Client: The target is a helix-turn-helix transcriptional regulator from Streptomyces: MTFIRERLHPHLDTLRPREPGREASRLATGLRELLDSRIRAGGSLSEAADVRHAHPTHLIRRFEQTYGLPPHRYLTGKRIDQARGLLLGGHRPAGVAADVGFHDQAHLSRHFARHVGITPARYQRTRTGCAPIPT

The starting minibinder is: SAAERVMRAIRSVLNSGLVRGPRLRSLLEQLLDAVDRGDHDRTDELADEVSEAMLEDPTLGAEGVIKVFELVQFVMPTVA

A model of the two together, with the target as the first chain:
């Protein structure tokens, strides 16, 4: 993969110190807060860019530099964390998928097992000792 | 179906005129195919590659970055 030297405007390169500044940290935090507030729907990068008066590419880059992963992976992890809470509350896995932003139960189960190590139904069973709450 | 909705979203981005770079277009076409085949491991890999490629594509403007970013968020929890 060729290193991309031309993806940044030259004057933006000359403005950036080697270490991220307070503005770069605020850009990353701003996008993270937006994602945290909109876990099911997903974040609006346009909204985040407008509020921060920043190019959307800068927001994503600062996020990755600050948190060590791309925003879409962060969002998936947050969705799984939220799913764990709903399962501990006794909600059925099918309903949980829609509530946290997965398209259906089958892929909640796959991503949950990858992230947590066991299926949602098994997680709920081993953590609550009870059948799921009826909907 | 969820797969059909995801495939329509990918086609919409490909047909938008916003994605012109050959690498990003090729990745999106591969993503479409992986979703169509139900290959969720490949879908996850391609979503990561698309996310990286959109940052590296010099022909992708701000609106293009926003559209591709939204697509990746929509695709990631999808069944394949």
């Amino acid at each position: 993969m060729t290193f991309i030297r031309e993806r940044l405007h030259p004057h933006l390169d000359t403005l950036r110190p080697r270490e991220p500044g307070r503005e770069a940290s605020r850009l990353a935090t701003g996008l993270r807060e937006l994602l945290d507030s909109r876990i099911r729907a997903g974040g609006s990068l346009s909204e985040a860019a407008d509020v921060r008066h920043a190019h959307p590419t800068h927001l994503i880059r600062r996020f990755e530099q600050t948190y060590g992963l791309p925003p879409h992976r962060y969002l998936t992890g947050k969705r799984i964390d939220q799913a764990r809470g709903l399962l501990l509350g006794g909600h059925r896995p099918a309903g949980v998928a829609a509530d946290v932003g997965f398209h259906d139960q089958a892929h909640l189960s796959r991503h949950f097992a990858r992230h947590v190590g066991i299926t949602p139904a098994r997680y709920q069973r081993t953590r609550t000792g009870c059948a799921p709450i009826p909907t | 179906s969820a797969a059909e909705r995801v495939m329509r979203a990918i086609r919409s981005v490909l047909n938008s005129g916003l994605v012109r770079g050959p690498r990003l277009r090729s990745l999106l076409e591969q993503l479409l195919d992986a979703v169509d085949r139900g290959d969720h491991d490949r879908t996850d890999e391609l979503a990561d590659e698309v996310s990286e490629a959109m940052l590296e594509d010099p022909t992708l403007g701000a609106e293009g970055v926003i559209k591709v970013f939204e697509l990746v968020q929509f695709v990631m929890p999808t069944v394949a």

Consultant: Every structure and binding outcome here comes from computation, not experiment.

Client: What does D44N+F74I do?

Consultant: It comes out far behind in the prediction. The binder's Asp44, on helix 3, forms a salt bridge with target Arg114, while its Phe74, on helix 4, touches target His103 and hydrogen-bonds to it through the backbone. Without that charge and ring, the binder cannot be placed reliably. Either change could be responsible.

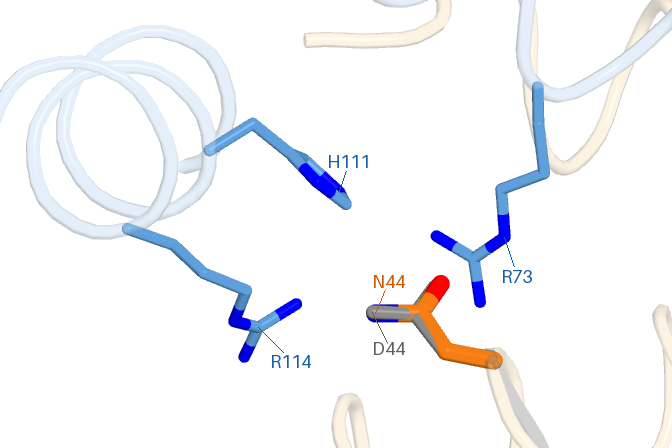
D44N laid onto the earlier pose near target Arg73, His111 and Arg114, with the old side chain gray, the new orange and target residues blue. In every panel, a dashed line is a polar contact in that particular model; only those that persist from model to model count as bonds in the text.

Client: What about V79K?

Consultant: The prediction puts it about level with the parent sequence, which stays. Val79, late in binder helix 4, only grazes target His107, and lysine finds no lasting partner, so the position appears to contribute little.

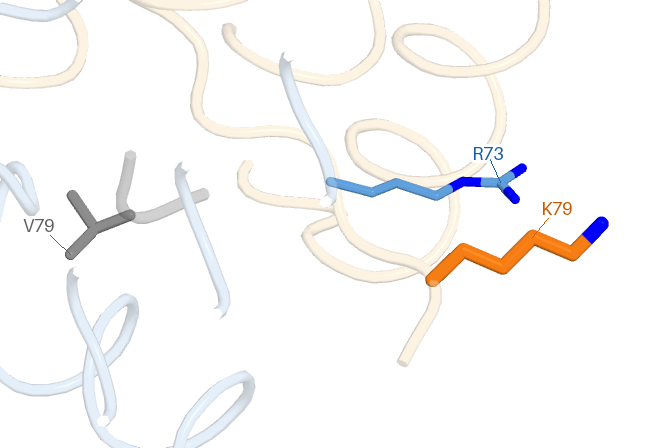
V79K, with the old binder laid onto the new pose and target Arg73 drawn.

Client: And R23N+F69Y?

Consultant: This design comes out ahead in the prediction and becomes the parent sequence. Binder position 23, on helix 2, has no stable target contact either way. On helix 4, Tyr69 keeps phenylalanine's packing against the target's nonpolar Leu45, Ile60 and Pro71. Binder Glu56 gains a salt bridge to target Arg61, while binder Ser51 loses its hydrogen bond to target His72. Neither change can be credited alone.

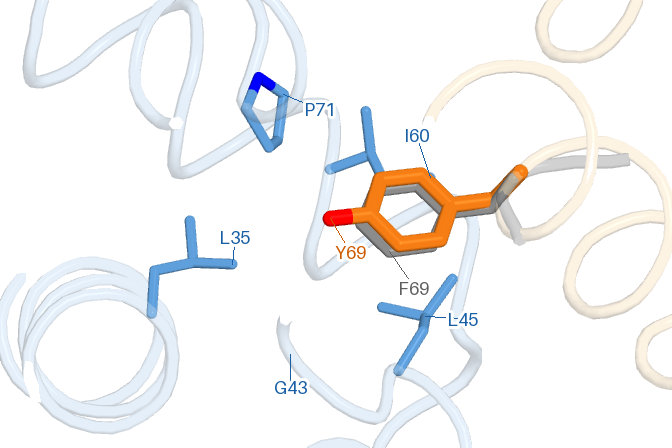
F69Y among target Leu45, Ile60 and Pro71.

Client: How does D48Y fare?

Consultant: It falls far behind the parent sequence in the prediction. Asp48, on binder helix 3, hydrogen-bonds to target His72 and pairs with target Arg73. Tyrosine holds neither, suggesting that a bulky neutral ring suits this polar, positive patch poorly.

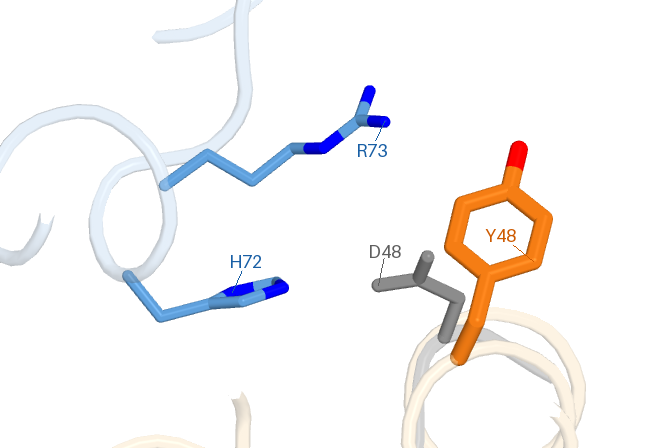
D48Y beside target His72 and Arg73.

Client: What happens with V72L?

Consultant: The design comes out behind in the prediction. Both side chains rest against target His72 from binder helix 4, but packing disappears between binder Val6, Met76 and Pro77 and target His103, Phe102 and His72, respectively. The larger leucine may disturb the surrounding fit.

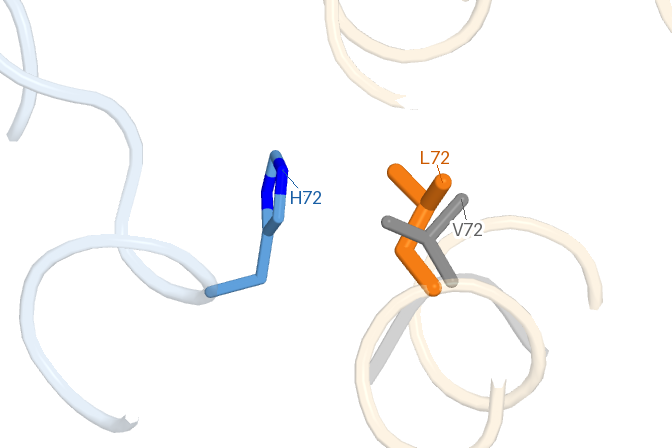
V72L beside target His72.

Client: And Q73H+T78I, both on helix 4?

Consultant: In the prediction, the pair lands behind. Binder Gln73 lies against target Gly42 and Leu75 and hydrogen-bonds to the backbone of target Gly43; histidine instead touches target His72. Isoleucine trades threonine's packing on target His111 and Arg114 for target His103 and a backbone hydrogen bond to target Arg110. The binder also shifts, so the cause is hard to assign.

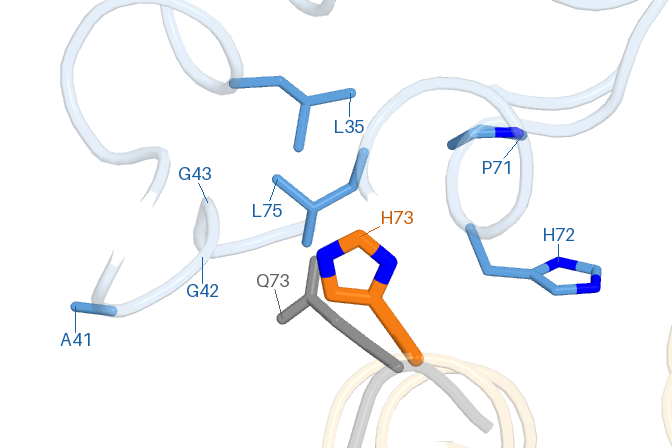
Q73H near target Gly42, Gly43, His72 and Leu75.

Client: What about Q73F alone?

Consultant: That comes out far behind in the prediction, with no dependable binding arrangement. Phenylalanine is bulkier and cannot offer glutamine's hydrogen bond to target Gly43. This glycine loop probably favors a slender polar partner.

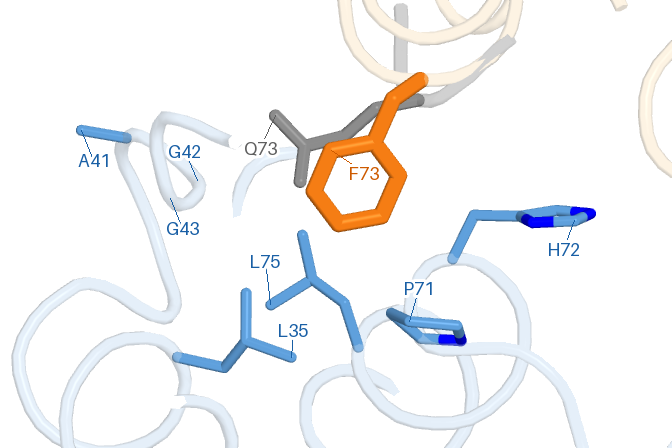
Q73F near target Gly42, Gly43 and Leu75.

Client: How does D48E compare?

Consultant: It trails the parent sequence in the prediction. Glutamate retains the salt bridge to target Arg73 but loses the hydrogen bond to target His72, and binder Met76 loses packing on target Phe102 and His107. Length seems to matter alongside charge.

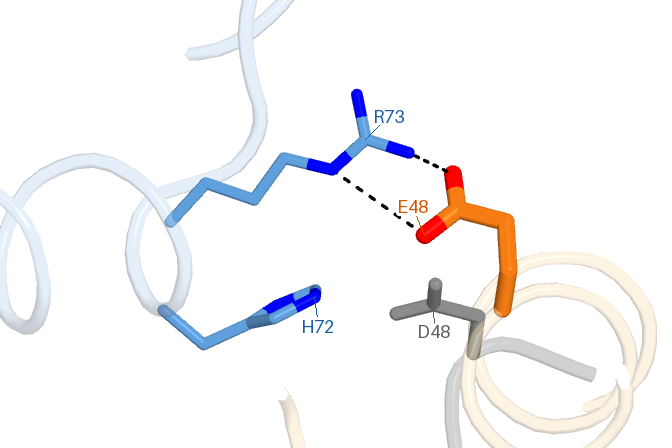
D48E beside target His72 and Arg73.

Client: And D48A?

Consultant: The prediction places it behind as well. Alanine makes neither of aspartate's contacts, and the binder shifts, although its Ser51 regains a hydrogen bond to target His72. The setback is smaller than with tyrosine, perhaps because alanine adds no bulk.

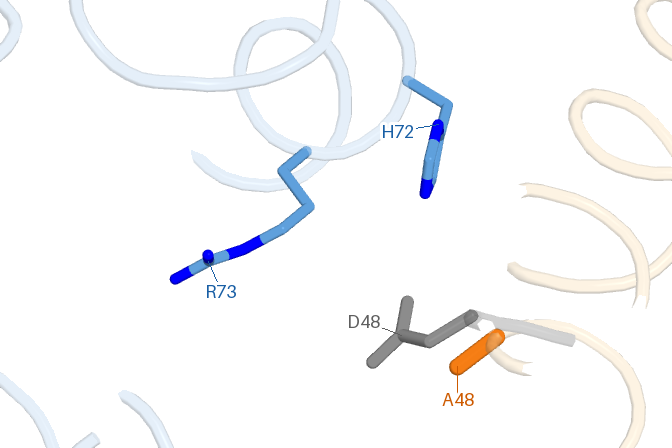
D48A beside target His72 and Arg73.

Client: What does I66L do?

Consultant: It comes out behind in the prediction. From binder helix 4, leucine touches target Leu45, Ser46 and Pro56, just as isoleucine does. Elsewhere, binder Pro77 gains a backbone hydrogen bond to target His103, but binder Phe74 loses one, and binder His40 loses its bond to target Arg110. Different branching may alter how the helix sits.

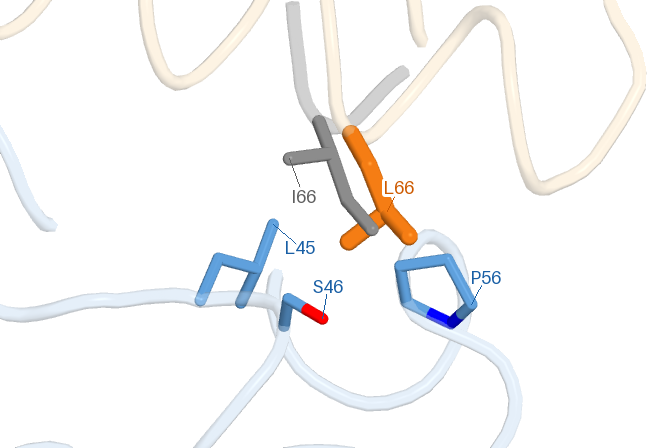
I66L against target Leu45, Ser46 and Pro56.

Client: And A2E+Y69I?

Consultant: This design drops far behind in the prediction and has no trustworthy placement. In the parent sequence, Ala2 on helix 1 touches target His103, and Tyr69 covers target Leu45, Ile60 and Pro71. The added charge, the missing ring or both could be at fault.

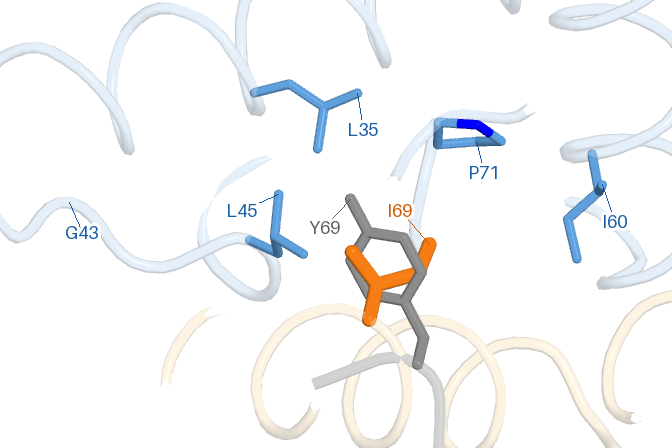
Y69I among target Leu45, Ile60 and Pro71.

Client: What about S51D+F74W?

Consultant: Together they come out behind in the prediction. Ser51, on binder helix 3, only brushes target Pro70 and His72. Aspartate packs against that histidine, while binder Asp48 loses its hydrogen bond to it. Tryptophan gives up phenylalanine's contacts with target His103. Competition between the aspartates is plausible, as is an oversized ring.

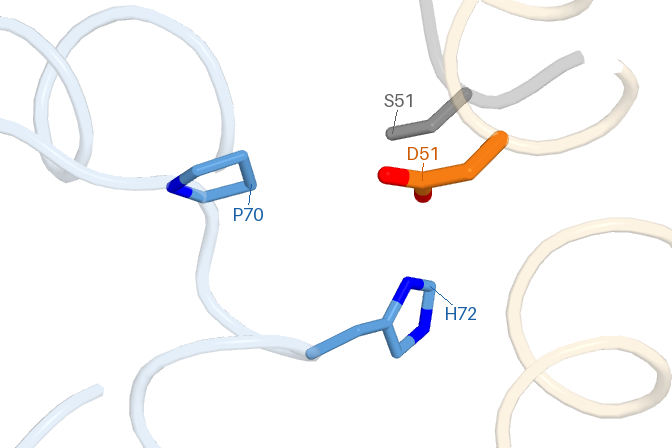
S51D beside target Pro70 and His72.

Client: How does A62K fare?

Consultant: It comes out ahead in the prediction and joins the parent sequence. Like alanine, lysine on binder helix 4 packs against target His55 and Pro56. Elsewhere, binder Asp44 gains a salt bridge to target Arg73, and target His103 exchanges contacts with binder Val6 and Phe74 for a backbone hydrogen bond with binder Pro77. Lysine may offer more packing surface, but its unchanged partners leave the gain unexplained.

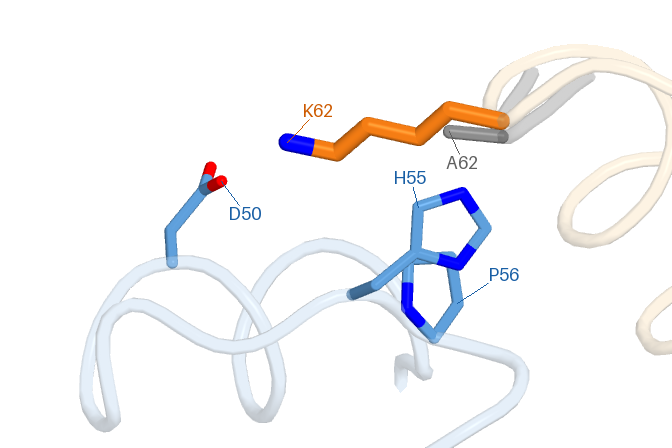
A62K near target Asp50, His55 and Pro56.

Client: And I66V?

Consultant: Valine leaves the design behind in the prediction. Binder Ile66 now touches target Ser46 and Pro56, whereas valine reaches only the proline. Taken with the leucine result, this suggests that both isoleucine's reach and its shape matter.

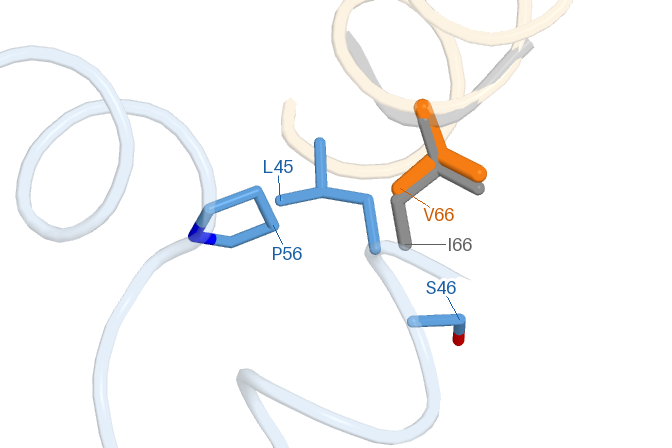
I66V near target Leu45, Ser46 and Pro56.

Client: What happens with P77S?

Consultant: The design comes out far ahead in the prediction, and the change is kept. Pro77, on binder helix 4, packs against target Arg79 and Phe102 and bonds backbone to backbone with target His103. Serine keeps that bond and replaces the packing with a hydrogen bond to target Arg79 and a backbone hydrogen bond to target His107. Binder Met76 also gains a backbone bond to that histidine. A hydroxyl and a freer backbone probably suit this polar patch.

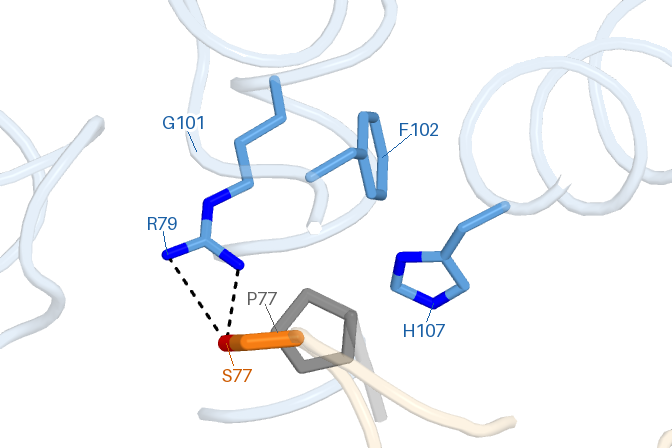
P77S near target Arg79, Phe102 and His107.

Client: And L55Y?

Consultant: It ends up behind the parent sequence in the prediction. Leu55, on binder helix 3, nestles against target Thr57 and Ile60 and makes a backbone hydrogen bond with target Arg61. Tyrosine keeps the latter two contacts, packs on the arginine and hydrogen-bonds to target Glu64, but leaves the threonine. The extra bond apparently does not make up for leucine's fit.

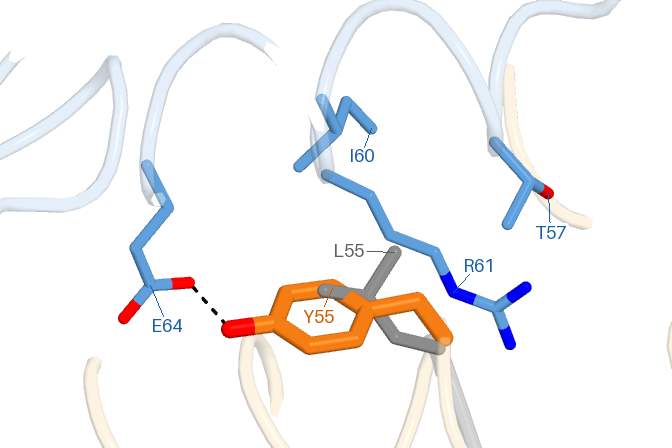
L55Y among target Thr57, Ile60, Arg61 and Glu64.

Client: Which design is best overall?

Consultant: The one carrying R23N+A62K+F69Y+P77S, which comes out far ahead of the start in the prediction and has a confidently modelled interface: SAAERVMRAIRSVLNSGLVRGPNLRSLLEQLLDAVDRGDHDRTDELADEVSEAMLEDPTLGKEGVIKVYELVQFVMSTVA

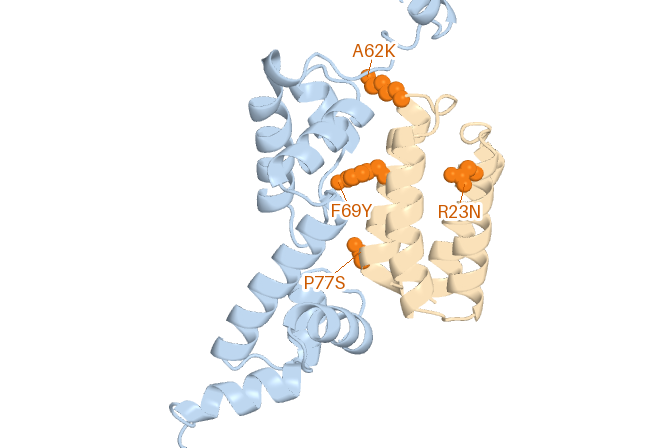
The final complex, with the target pale blue, the binder pale orange and the side chains changed by R23N+A62K+F69Y+P77S as orange spheres.

Client: What does this target want from a binder?

Consultant: The predictions favor an interface carried mainly by binder helices 3 and 4. For packing, they favor leucine at 55 against target Thr57 and Ile60, lysine at 62 and isoleucine at 66 around target Pro56, and compact valine at 72 against target His72. An aromatic ring at binder position 69 appears to suit target Leu45 and Pro71, though it is never changed alone.

For polar contacts, they favor short, acidic Asp48 facing target His72 and Arg73, Gln73 bonding to the target's glycine loop, and small Ser77 beside target Arg79 and His107. Binder Asp44 pairs with target Arg73 and Arg114, although its contribution is not isolated.

The predictions argue most clearly against tyrosine at binder position 48 and phenylalanine at 73. They also disfavor conservative changes at 48, 66 and 72, where matching charge or hydrophobicity seems insufficient without matching shape.